Client: My target is a pyridoxamine 5'-phosphate oxidase putative domain-containing protein: MPQMIIPDELKKIFEKVDSVVFETAGKEGNQNAVQVFWKKVLNDKTVLLIGDFTKLNEKDLIEDRDVRISYWDPEEEKGYQIKGIGRYHTDGSIYEVGRRIMISKSKKPDSAPEGVIEVIVTGIYIMRPGPCYYRR

The starting design is a 67-residue minibinder: DLRKMTTKEKMKLMLKKEKEIIAKNGTITRKERAKLFNKIFFGVDADNPTDEQIDPALSIYRKIKMQ

Structure prediction before any mutation:
């Protein structure tokens, strides 16, 4: 699927919400979803999820995978879904970007996440009163 | 009037309606659940949502349930 530019509204709310839900595409149920509290918009096409993902099925994280990130703005009562390709990092430059973000937000210089999921955005869905919006 | 309901009240209604469907039909399909969620939370009355509309609805429903 081709990459796409993340709209400014979606980026602002992504940064604002306390948590998002990460899941691999095609999986259902609570066992297949992880709530993620450390996250960041990296650029116009990419977001980072930072934390401990070892409880997910390792096969789902080894390859570039179709993934979904869902979040909710309680003030506006709008729902958001990012679809993308997930890449899991436990070292290297993307991992270190995520680690620095975690340290900055937590104020704990010895903090290290288990991993960082890089999500390259390929689709967006916004649910709000009236017509729903979907961009590829 | 669904527009005046809080998220908590909408969730309570959603769970009630799910139970009613399950009691009547023995189960609830993904499509039925997505239609119900869209109607209650966003006022969308679409009889035949596409798969691309069903997946986001259920994922967002799950996020709200997790809070």
């Amino acid at each position: 699927m081709p990459q796409m530019i993340i709209p400014d509204e979606l980026k602002k709310i992504f940064e604002k919400v306390d948590s998002v839900v990460f899941e691999t595409a095609g999986k259902e149920g609570n066992q297949n979803a992880v709530q993620v509290f450390w996250k960041k918009v990296l650029n116009d096409k990419t977001v980072l999820l930072i934390g401990d993902f070892t409880k997910l099925n390792e096969k789902d994280l080894i390859e570039d995978r179709d993934v979904r990130i869902s979040y909710w703005d309680p003030e506006e009562e709008k729902g958001y879904q990012i679809k993308g390709i997930g890449r899991y990092h436990t070292d290297g430059s993307i991992y270190e970007v995520g680690r620095r973000i975690m340290i900055s937000k937590s104020k704990k210089p010895d903090s290290a996440p288990e991993g960082v999921i890089e999500v390259i955005v390929t689709g967006i869905y916004i649910m709000r009163p009236g017509p729903c919006y979907y961009r590829r | 009037d669904l527009r005046k309901m809080t998220t908590k009240e909408k969730m309570k209604l959603m769970l009630k309606k799910e139970k009613e469907i399950i009691a009547k039909n023995g189960t609830i399909t993904r499509k039925e659940r997505a239609k119900l969620f869209n109607k209650i939370f966003f006022g969308v009355d679409a009889d035949n949502p596409t798969d691309e509309q069903i997946d986001p609805a259920l994922s967002i429903y799950r996020k709200i349930k997790m809070q």

Where does it sit?

Consultant: Mostly on the target's strands. Binder helix 3 lies across target V21, W72, Q81, Y125 and M127, helix 2 reaches the target loop at R128 and P129, and helix 1 meets target W72 and E77. All structures and binding effects discussed here are computed, not measured.

Client: What does K63->A in helix 3 do?

Consultant: Predicted affinity increases greatly. The lysine hydrogen-bonds to target S19 and lies against V20, V21 and Y71, whereas alanine nestles against target V21, S70 and Y71. Binder M66 gains a backbone hydrogen bond to target Q35, though binder T7 loses its bond to target E77. A small side chain probably lets the helix settle more comfortably. This design becomes the parent sequence.

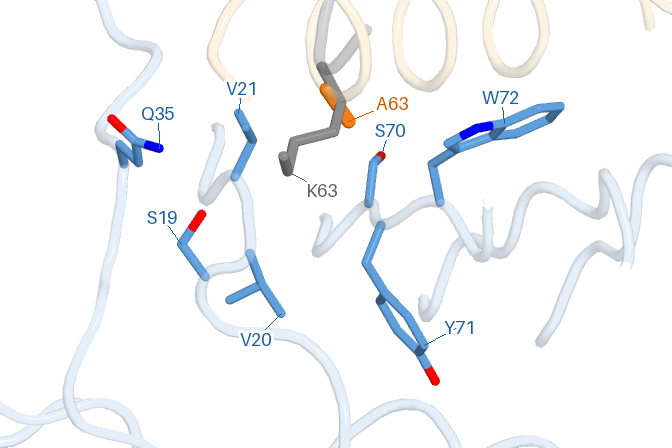
K63->A near target S19, V21, S70 and Y71, with the old side chain gray, the new one orange and target residues blue. Here and below, any dashes link polar atoms that lie close in one sampled model; some don't hold up in repeat predictions, and the text doesn't count them.

Client: And K10->Y, I60->V and I64->E together?

Consultant: That design scores far below the parent sequence and has no reliable placement. In the parent, binder K10 forms a salt bridge with target E77, I60 rests on target G79, Y80 and M127, and I64 on target W72. Removing a charge pair, shortening one hydrophobic side chain and charging another could each hurt.

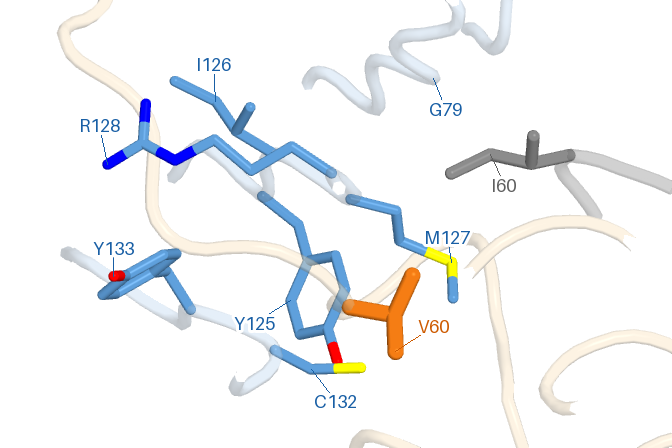
I60->V overlaid on the parent's pose, near target G79 and M127.

Client: What about I64->W alone?

Consultant: It is strongly disfavored by the calculation. Tryptophan touches target W72 just as isoleucine does, and binder S59 and I60 even gain packing, so the contacts do not explain the drop. The large ring may be an awkward fit.

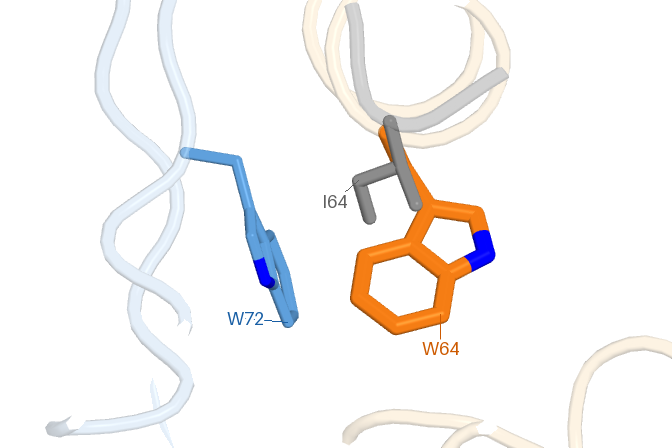
I64->W beside target W72.

Client: How do T7->M, S59->N and R62->N fare?

Consultant: Together they are predicted to impair binding severely, leaving the pose uncertain. The parent's T7 hydrogen-bonds to target W72, its S59 to target E23 and Q81, and its R62 pairs with the charge of target E23. Disturbing these polar links may be the cause, but no single mutation can be blamed.

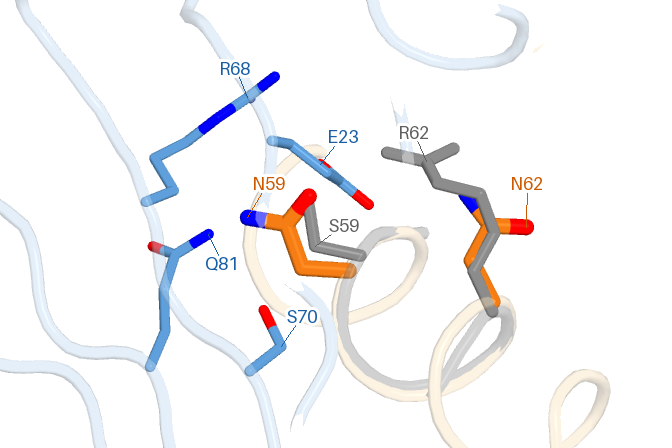
S59->N and R62->N overlaid on the parent's pose, near target E23, R68 and Q81.

Client: What happens with P56->V in helix 3?

Consultant: It outperforms the parent sequence in silico. Proline lies against target Q81 and Y125, valine against Y125 and M127. Binder E52 gains a hydrogen bond to target Y125, while binder D55 loses its salt bridge to target R68. Valine plausibly suits this hydrophobic patch, and it supplies the backbone NH that proline lacks. The parent sequence now carries A63 and V56.

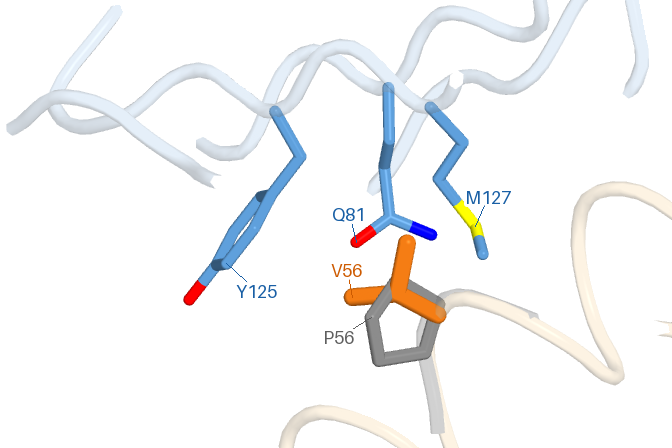
P56->V beside target Q81, Y125 and M127.

Client: And N38->L in helix 2?

Consultant: Predicted affinity is essentially unchanged. Asparagine only grazes target M127 and leucine makes fuller contact, but apparently that is not enough. The parent sequence stays as it is.

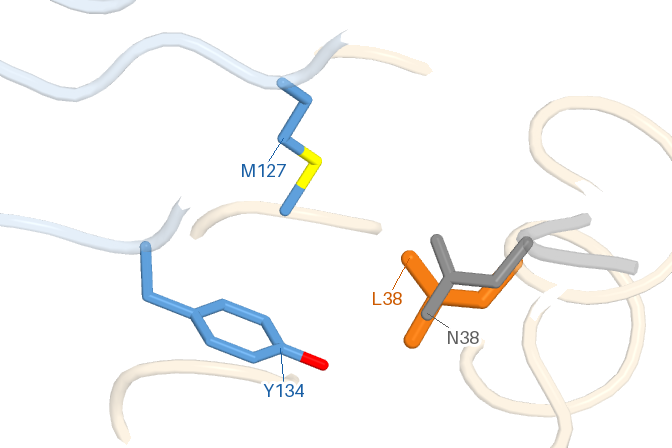
N38->L near target M127 and Y134.

Client: Suppose N38->L comes with K17->E and Q53->E?

Consultant: The design scores about level with the parent sequence and is not kept. Leucine again meets target M127, while binder A57 loses that contact. Binder positions 17 and 53 have no lasting contact with the target before or after.

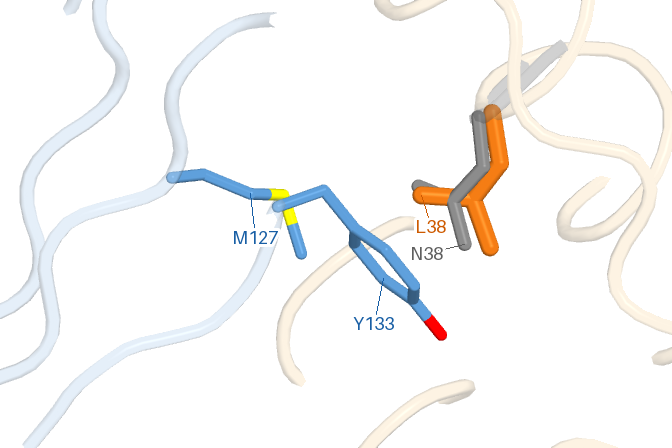
N38->L near target M127 and Y133.

Client: What about F42->W in helix 2?

Consultant: Predicted affinity decreases. Either ring sits among target W72, M127, R128 and P129, with a backbone hydrogen bond to target G130. However, binder F41 loses its packing on target W72, binder K10 loses its salt bridge, and binder T7 switches its hydrogen bond from target W72 to E77. The bigger ring seems to unsettle its neighbors.

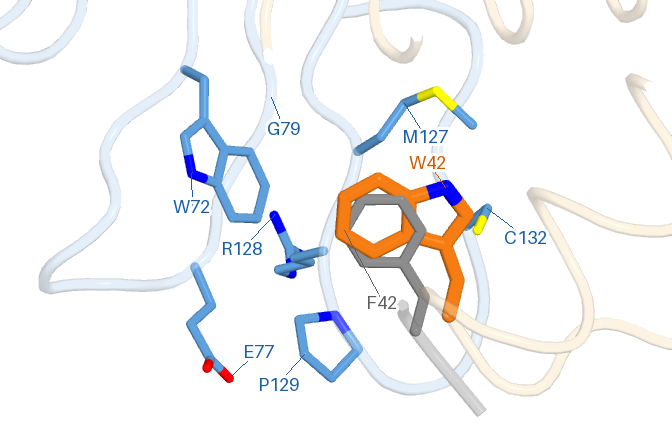
F42->W among target W72, E77, M127, R128 and P129.

Client: Does T27->K matter?

Consultant: The calculation is indifferent to it, and it is not carried forward. Neither residue at this binder loop position engages the target steadily. Binder A57 slips off target M127 at no evident cost.

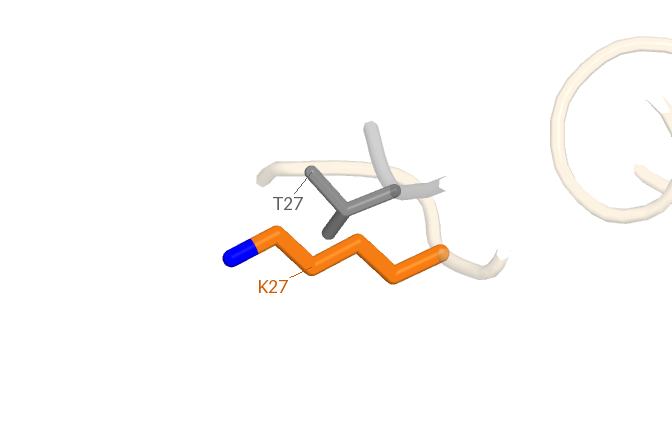
T27->K, with no target residue near enough to draw.

Client: And R62->Q in helix 3?

Consultant: It scores about the same as the parent sequence, so arginine stays. Arginine forms a salt bridge with target E23 but also sits near the positive target R68. Glutamine gives up both and touches target N30, so the lost attraction and the relieved repulsion may cancel.

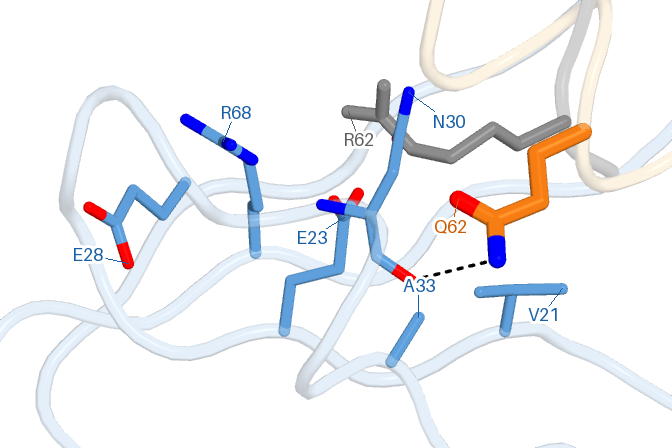
R62->Q near target E23, N30 and R68.

Client: What do A57->Y, S59->R and I60->N do together?

Consultant: The design underperforms badly in silico, and no dependable pose emerges. In the parent, A57 touches target M127, S59 hydrogen-bonds to target R68 and Q81, and I60 covers target W72, G79 and Y80. Crowding by tyrosine, repulsion between arginines and a polar group in a hydrophobic spot are all possible causes.

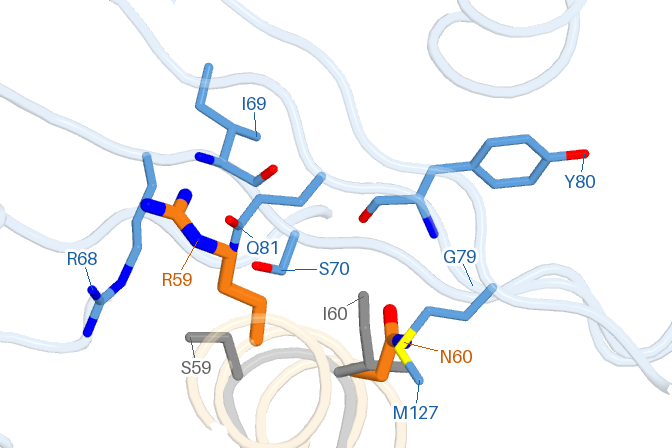
I60->N and S59->R overlaid on the parent's pose, near target R68, G79, Y80 and Q81.

Client: How about M14->F, N38->L and Q53->E?

Consultant: This combination is predicted to improve binding. Binder L38 reaches target M127 and Y133. Binder E53, where glutamine has no steady partner, hydrogen-bonds to target Y133 and lies against Y133 and Y134. Binder V44 and E52 also engage this tyrosine pair, though E52 gives up its hydrogen bond to target Y125. Binder F14, like the methionine, makes no stable target contact. It may act through the binder's fold, since the other two mutations bring no gain alongside K17->E, but it is never tested alone. All three join the parent sequence.

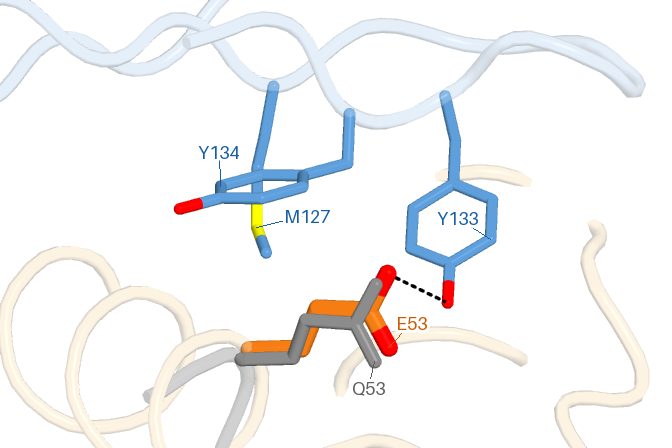
Q53->E beside target M127, Y133 and Y134.

Client: And F41->D, S59->E and R62->W?

Consultant: Predicted affinity decreases sharply, and the binder adopts a different pose. The parent's F41 rests on target W72 and its S59 hydrogen-bonds to target Q81, but neither acidic replacement finds a steady partner. Binder position 62 trades its salt bridge with target E23 for contact with target R135. The individual effects cannot be separated.

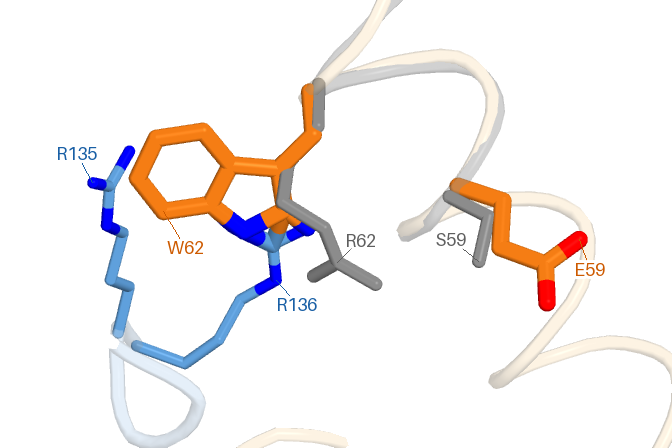
R62->W and S59->E with target R135 and R136, the old binder overlaid on the new pose.

Client: What does F42->D do?

Consultant: It scores far below the parent sequence. Aspartate keeps only target M127, losing W72, R128, P129 and the backbone bond to G130. Binder L38 and V44 also come off target Y133. A short, charged side chain presumably cannot fill this aromatic ring's place, and a new salt bridge from binder E52 to target K83 does not make up for it.

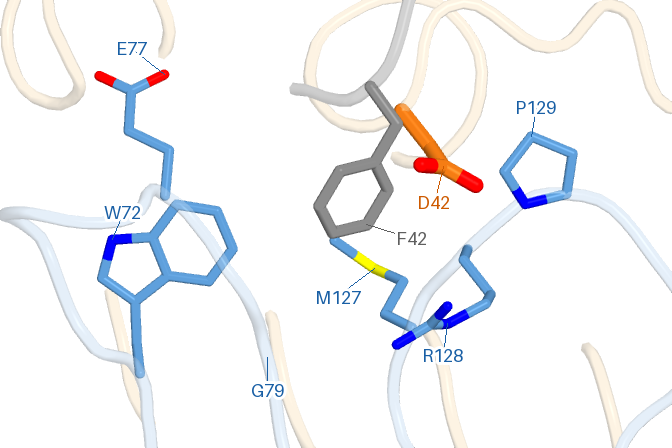
F42->D among target W72, M127, R128 and P129.

Client: And I64->L?

Consultant: It is disfavored by the calculation. Leucine still touches target W72, but binder T7 and F41 lose their hold on that ring, despite new hydrogen bonds elsewhere. Taken with the tryptophan result, this suggests that isoleucine's shape matters as well as its hydrophobicity.

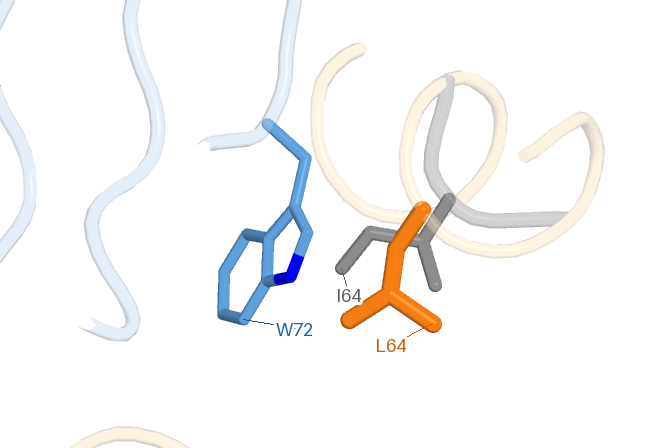
I64->L beside target W72.

Client: What about V56->A?

Consultant: It underperforms the parent sequence in silico. Valine spans target Q81, Y125, M127 and Y134, while alanine reaches only Y125. Valine probably fills this patch better than either alanine or proline.

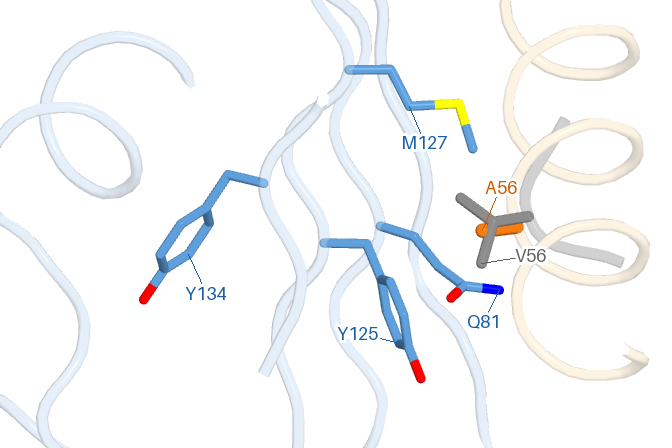
V56->A near target Q81, Y125, M127 and Y134.

Client: Which design comes out best overall?

Consultant: The one carrying M14->F, N38->L, Q53->E, P56->V and K63->A. It scores far above the start, with a confidently predicted interface: DLRKMTTKEKMKLFLKKEKEIIAKNGTITRKERAKLFLKIFFGVDADNPTDEEIDVALSIYRAIKMQ

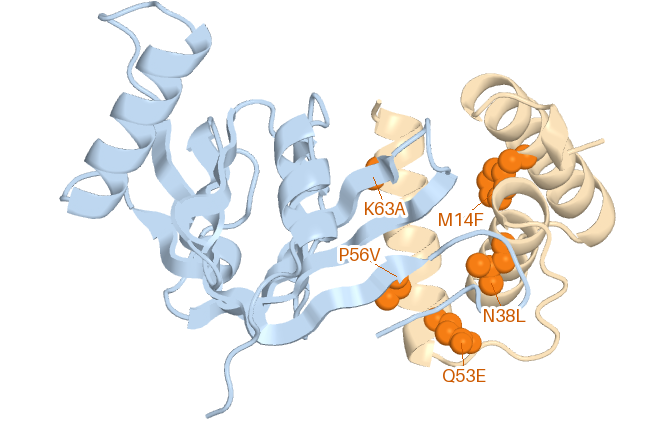
The final complex, with the target pale blue, the binder pale orange and the side chains that differ from the start as orange spheres.

Client: So what does this target want from a binder?

Consultant: The predictions favor a closely fitted hydrophobic face around target W72 and M127. On the binder, that means phenylalanine at 42, isoleucine at 64 and valine at 56, plus a small alanine at 63 against target V21, S70 and Y71. Binder F41 and I60 add packing, S59 hydrogen-bonds to target Q81, and K10 pairs with target E77, although these four are only changed in combinations. Binder L38 and E53, which reach target Y133, are favored as a set with F14. Binder positions 27 and 62 tolerate lysine and glutamine respectively. The predictions argue against a long lysine at 63, a larger ring or an acid at 42, tryptophan or leucine at 64, shrinking 56, and replacing several central contacts at once.